# Substitutions in a minibinder against a Deinococcus carboxymuconolactone decarboxylase family protein

The site on this Deinococcus carboxymuconolactone decarboxylase family protein posed a problem of mixed chemistry. Its largely helical surface set aromatic and aliphatic side chains among charged and polar ones, so a 69-residue minibinder had to cover nonpolar patches without stranding their polar neighbors. All structures here were modeled, and every effect on binding is a prediction drawn from them.

Target sequence: MTPRLPYTQLAPAVFQALVQLEKATHALGLDEGLTELVRIRASQLNGCGYCLDLHSTNALKQGLTPRQVMALGAWREAGDLFSRAERAVLRLTDAVTLLPQQGVPDDVLAEMRLYWTDTQIVQWTLAIITINAWNRMGVTAGLHPTA

Starting binder: SDDELVASLLDGPEFFEEVGPSIGYELLHQFYKDQLERIEEKYANSPDQELLDKARAAFAEVEELAAQQ

Each variant was made from, and compared with, the incumbent, meaning the best design up to that point. Residues belong to the binder unless identified as the target's.

Variant 1. I23R/D34E ranked far worse than the starting design. I23, in the loop between the first two helices, had packed against target F15, V19, E22 and W134 while its backbone hydrogen-bonded to target Y50. D34, in helix 2, had hydrogen-bonded to target Q9. The variant could not be placed reliably on the target. A charged arginine in mostly nonpolar surroundings was the likelier cause, although D34E was not tested separately.

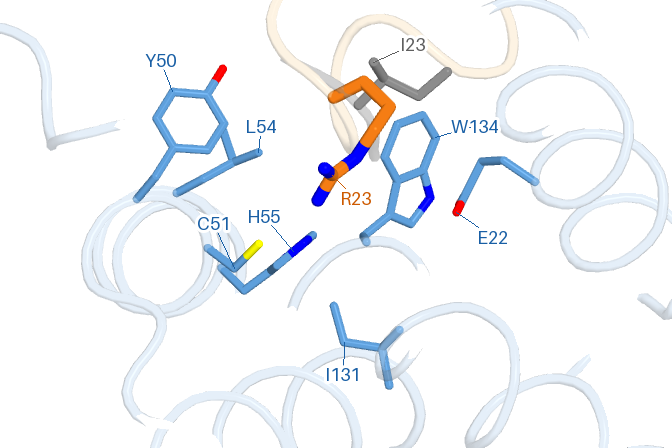
I23R is shown near target E22, Y50, L54 and W134, with the old side chain gray, the new one orange and target residues blue. Throughout, dashed lines are the polar contacts of just the one model drawn; the text goes by what most predictions agree on, which may be fewer bonds.

Variant 2. L5F/E26M was predicted to be deleterious. In helix 1, L5 had rested on target P12, whereas phenylalanine only grazed target Q16. Methionine at 26, in helix 2, made fuller contact with target T146, and D34 gained packing on target Q9. However, E14 and E18 lost their salt bridges to target K23, and F15 left target Q20, suggesting that helix 1 had shifted unfavorably.

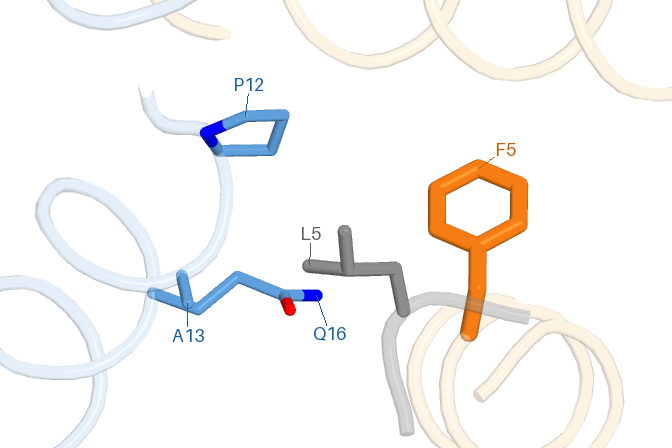
L5F is shown with target P12, A13 and Q16.

Variant 3. E14R/D34F ranked worse. The charge reversal in helix 1 replaced a salt bridge to target K23 with a probable repulsion, and F34 packed on target Q9 in place of a hydrogen bond. The salt bridge from E18 also disappeared, as did the contacts of F15 with target Q20 and V19 with target H26.

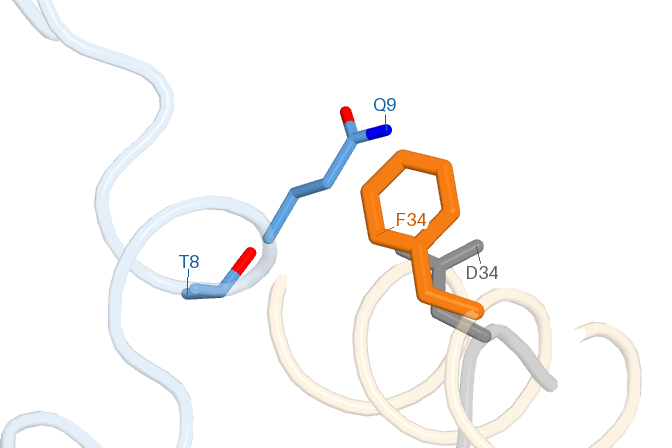
D34F is shown beside target T8 and Q9.

Variant 4. G24W/E26T was predicted to be strongly deleterious. Loop residue G24 had lightly touched target Y50 and L54, and E26 had brushed target T146. No dependable binding mode emerged for the variant. Tryptophan may have been too large for the space, or the loop may have needed a backbone conformation that glycine adopts easily.

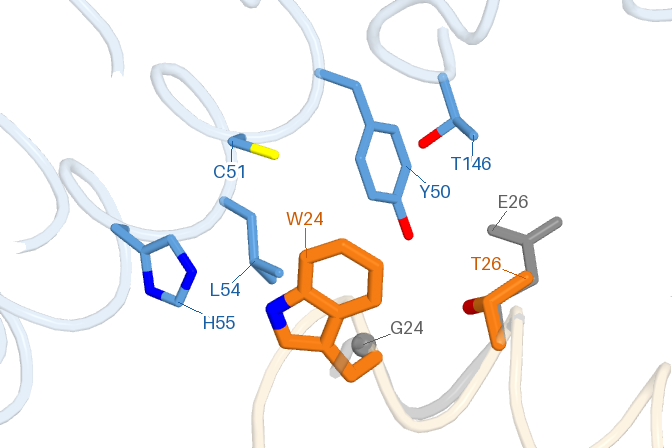
G24W/E26T is shown with target Y50, L54, H55 and T146, the variant overlaid on the earlier design's pose.

Variant 5. F15M/V19I/F31L ranked far worse. In helix 1, F15 had covered target V19, Q20 and K23, and V19 had lain against target E22, K23 and H26. F31, in helix 2, had covered target P12 and F15. All three positions stayed hydrophobic, yet the model found no convincing complex. Shape therefore seemed to matter, though no single substitution could be blamed.

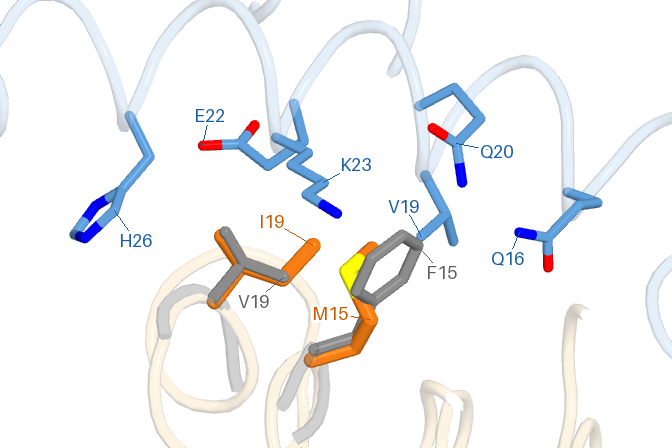
V19I and F15M are shown with target V19, Q20, E22, K23 and H26.

Variant 6. S8Q/L27Q/F31Y ranked worse than the incumbent. Q8, in helix 1, still packed on target Q16. In helix 2, Q27 and Y31 kept the earlier packing and added hydrogen bonds to target Y7 and Q16, respectively. Meanwhile E14 lost its salt bridge and F15 its contact with target Q20. The new bonds may not have repaid the cost of removing water from polar groups beside the ring of target F15.

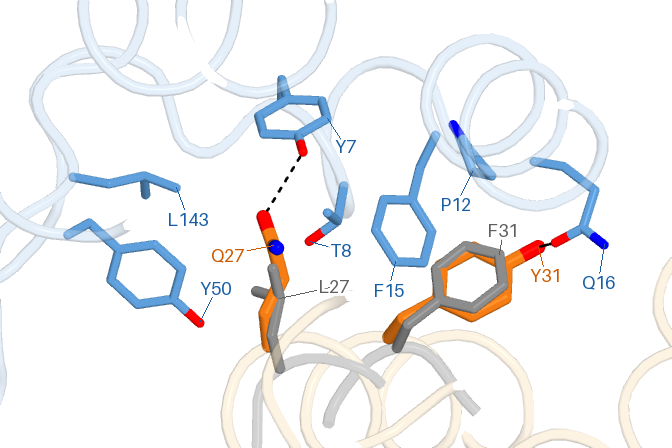
F31Y and L27Q are shown with target Y7, P12, F15 and Q16.

Variant 7. D2K/L9V/D34N was predicted to be beneficial and became the incumbent. Neither position 2, near the N terminus, nor position 9, in helix 1, had a persistent target contact before or after. N34 only skimmed target Q9, to which aspartate had hydrogen-bonded. These contacts did not explain the gain, which might have come from the binder's reduced negative charge or its own folding.

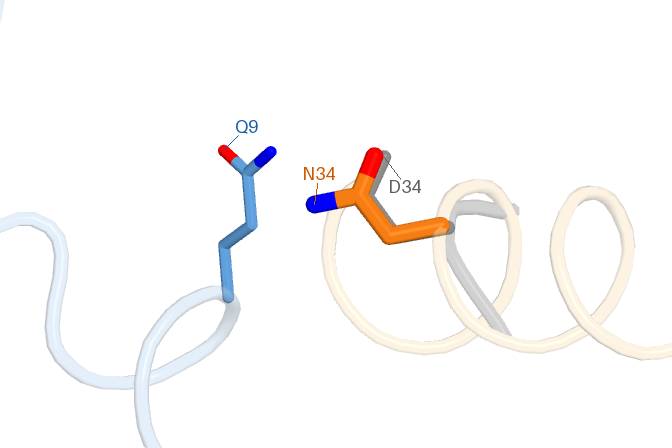
D34N is shown next to target Q9.

Variant 8. For I23F/L27P/Q35V, the prediction was strongly deleterious, and the binder's placement became uncertain. A rigid ring replaced the branched I23 beside target W134. Proline, which cannot donate a backbone hydrogen bond, replaced L27 on target T8 and F15, and valine replaced Q35 on target P12. Crowding at the loop and distortion of helix 2 were both plausible.

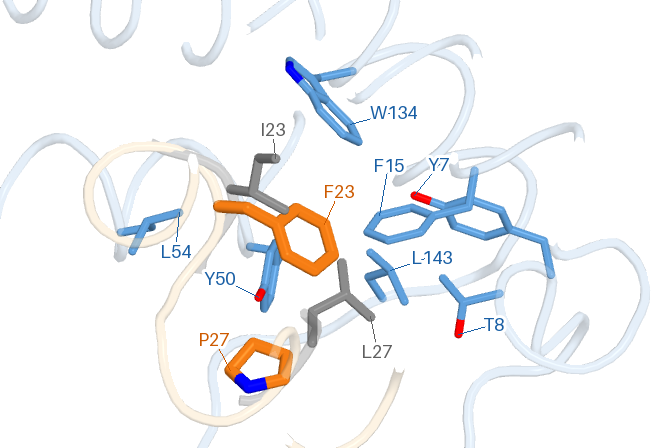
I23F and L27P are shown with target T8, F15, Y50 and W134.

Variant 9. E18D/V19I ranked worse. The shorter acid at 18, in helix 1, lost the salt bridge to target K23 and made only slight contact with target H26. I19 kept target E22 and H26 but no longer packed on target K23. Although N34 gained packing on target Q9, F15 left target Q20 and S22 lost a backbone hydrogen bond to target H55. Small changes in size had apparently disturbed the seating of helix 1.

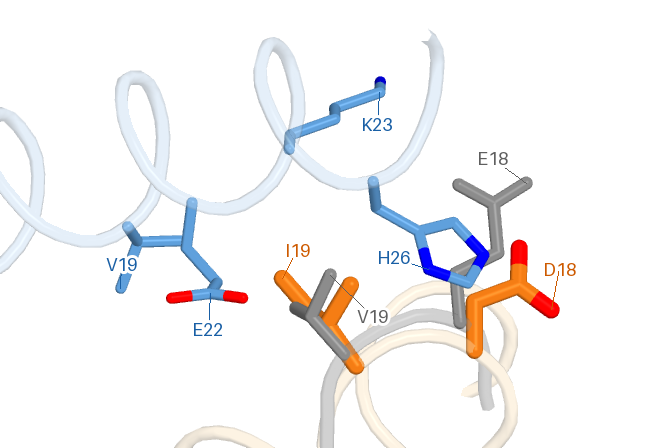
V19I and E18D are shown with target V19, E22, K23 and H26.

Variant 10. F15I/E50A ranked better and was carried forward as the incumbent. Isoleucine kept the packing on target V19 and K23 but not Q20, while position 50, in helix 3, had no lasting target contact in either form. The E18 salt bridge and the S22 bond to target H55 were lost, so neither was indispensable. A compact side chain at 15 may have fitted better, or alanine may have stabilized its helix; the contacts alone did not settle this.

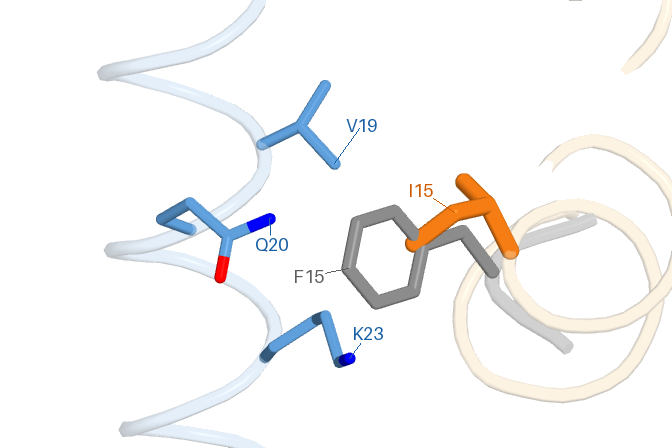
F15I is shown with target V19, Q20 and K23.

Variant 11. E18M/L28K was predicted to be strongly deleterious. Methionine extended the packing at 18 from target H26 to target E22 and K23 as well, but lysine at 28, in helix 2, gave up leucine's contact with target F15. V19 also left target E22, and the hydrogen bonds from the P21 backbone to target N58 and from S22 to target R39 disappeared. Losing hydrophobic support at 28 may have unsettled the neighboring segment.

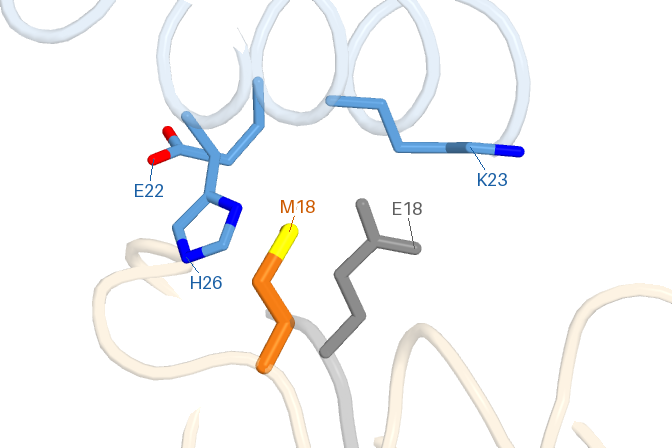
E18M is shown with target E22, K23 and H26.

Variant 12. S22G/I23P/F31Y ranked far worse, with no credible bound arrangement. S22, at the end of helix 1, had hydrogen-bonded to target E22 and R39, and glycine removed its hydroxyl. Proline both constrained the loop and replaced the well-packed I23. F31 had spanned target T8, P12, F15 and Q16, but tyrosine there had still allowed a complex in variant 6, which cast more suspicion on positions 22 and 23.

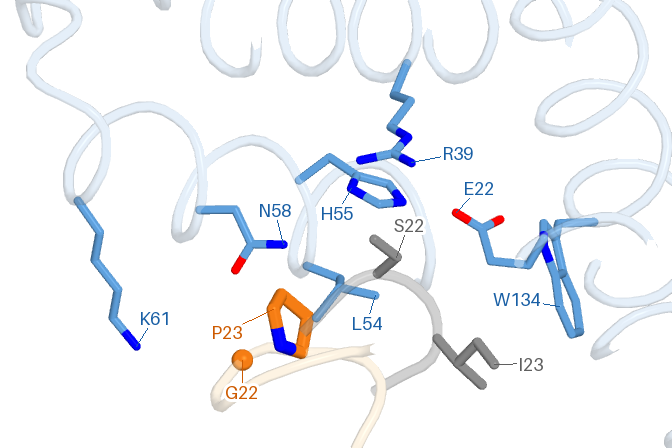
I23P and S22G are shown with target E22, R39, N58 and W134, the variant overlaid on the earlier design's pose.

Variant 13. L27N/N34D/K54R was predicted to be deleterious. Where leucine had packed on target T8 and F15, the shorter, polar asparagine merely grazed target F15 and Y50. D34 restored the hydrogen bond to target Q9, and position 54, in helix 3, remained without steady contact. The E14 salt bridge and the I23 backbone bond to target Y50 were lost. Thinner hydrophobic cover at 27 was a reasonable explanation.

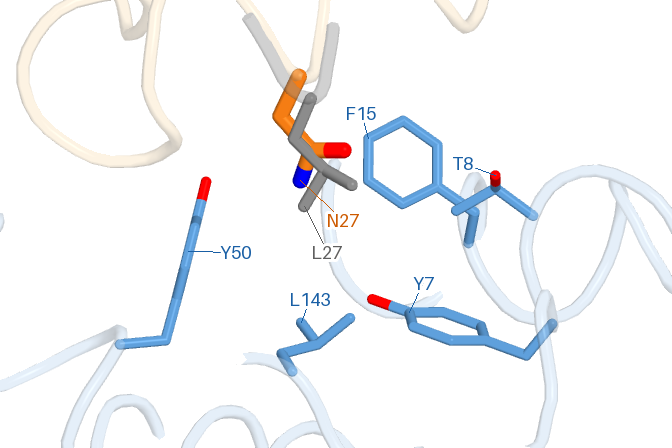
L27N is shown with target T8, F15 and Y50.

Variant 14. V19R/L27N ranked far worse. Arginine formed a salt bridge with target E22 and a hydrogen bond to target H26, but it approached the like-charged target R39 and lost valine's packing on target E22 and K23. N27 kept target F15 but not T8. R38 gained packing on target P12, while the E14 salt bridge, the P21 bond to target N58 and the S22 packing on target E22 all went. Repulsion and bulk may have outweighed the new ion pair.

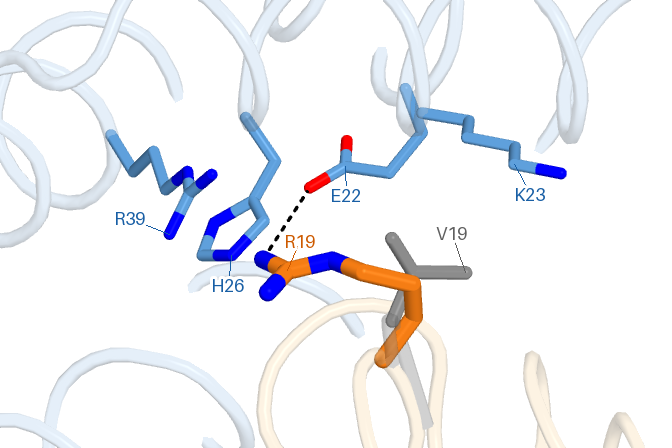
V19R is shown with target E22, K23, H26 and R39.

Variant 15. The combination E14Q/E26A/L28P was predicted to be strongly deleterious. Neutral Q14 lost the salt bridge to target K23, and A26 lost the hydrogen bond and packing that E26 made with target T146 in the incumbent. P28 still met target F15 but may have bent helix 2. Consistent with a shift, L27 reached target Y50 and L143 and R38 reached target P12, while I23 left target F15 and V19, and binder V19 left target H26.

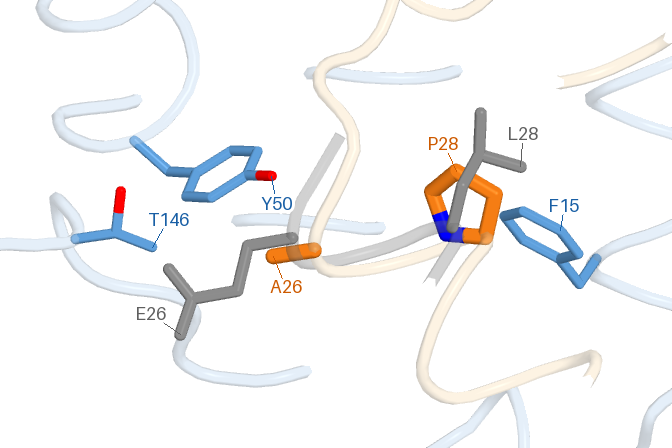
E26A and L28P are shown with target F15, Y50 and T146.

Variant 16. E18W/S22Y/L27N ranked far worse. Despite its size, W18 scarcely reached target H26, on which glutamate had packed. Y22 traded serine's hydrogen bonds to target E22 and R39 for bonds to target E32 and Q62, and packed on target E36 and R39. N27 again retained only target F15, and the I23 backbone bond to target Y50 was lost. Tyrosine probably demanded more room than the serine's site offered.

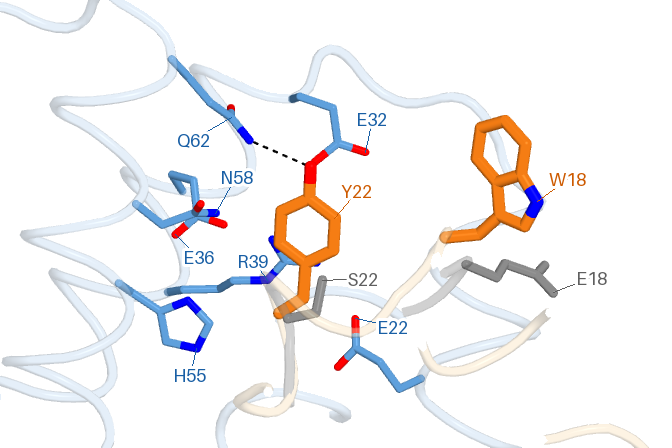
S22Y and E18W are shown with target E22, E32, E36, R39 and Q62.

The best design overall was variant 10, carrying D2K/L9V/F15I/D34N/E50A. It ranked far better than the start, and its interface was predicted with confidence.

Final binder: SKDELVASVLDGPEIFEEVGPSIGYELLHQFYKNQLERIEEKYANSPDQALLDKARAAFAEVEELAAQQ

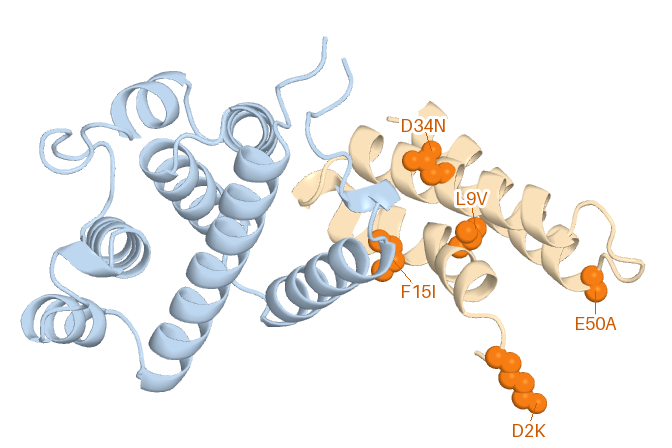
The whole final complex is shown with the target pale blue, the binder pale orange and the side chains that differ from the start as orange spheres.

Because substitutions always came in groups, the preferences at individual positions remained inferences. The predictions favored a hydrophobic center, with I23 against target F15, V19, E22 and W134, and L27, L28 and F31 gathered around target F15. Along helix 1 they favored compact, branched side chains at 15 and 19, and an acid at 14 facing target K23. The polar contacts to preserve were those of a small S22 with target E22 and R39, E26 with target T146, and the P21 and I23 backbones with target N58 and Y50. Near target Q9, neutral N34 was accommodated, and R38 hydrogen-bonded to that residue's backbone.

The predictions disfavored variants with bulky replacements at 22 to 24, polar residues at 27 or 28, proline at 23, 27 or 28, or positive charge beside target K23 or R39. Added hydrogen bonds or packing did not improve the ranking when established contacts were lost along with them.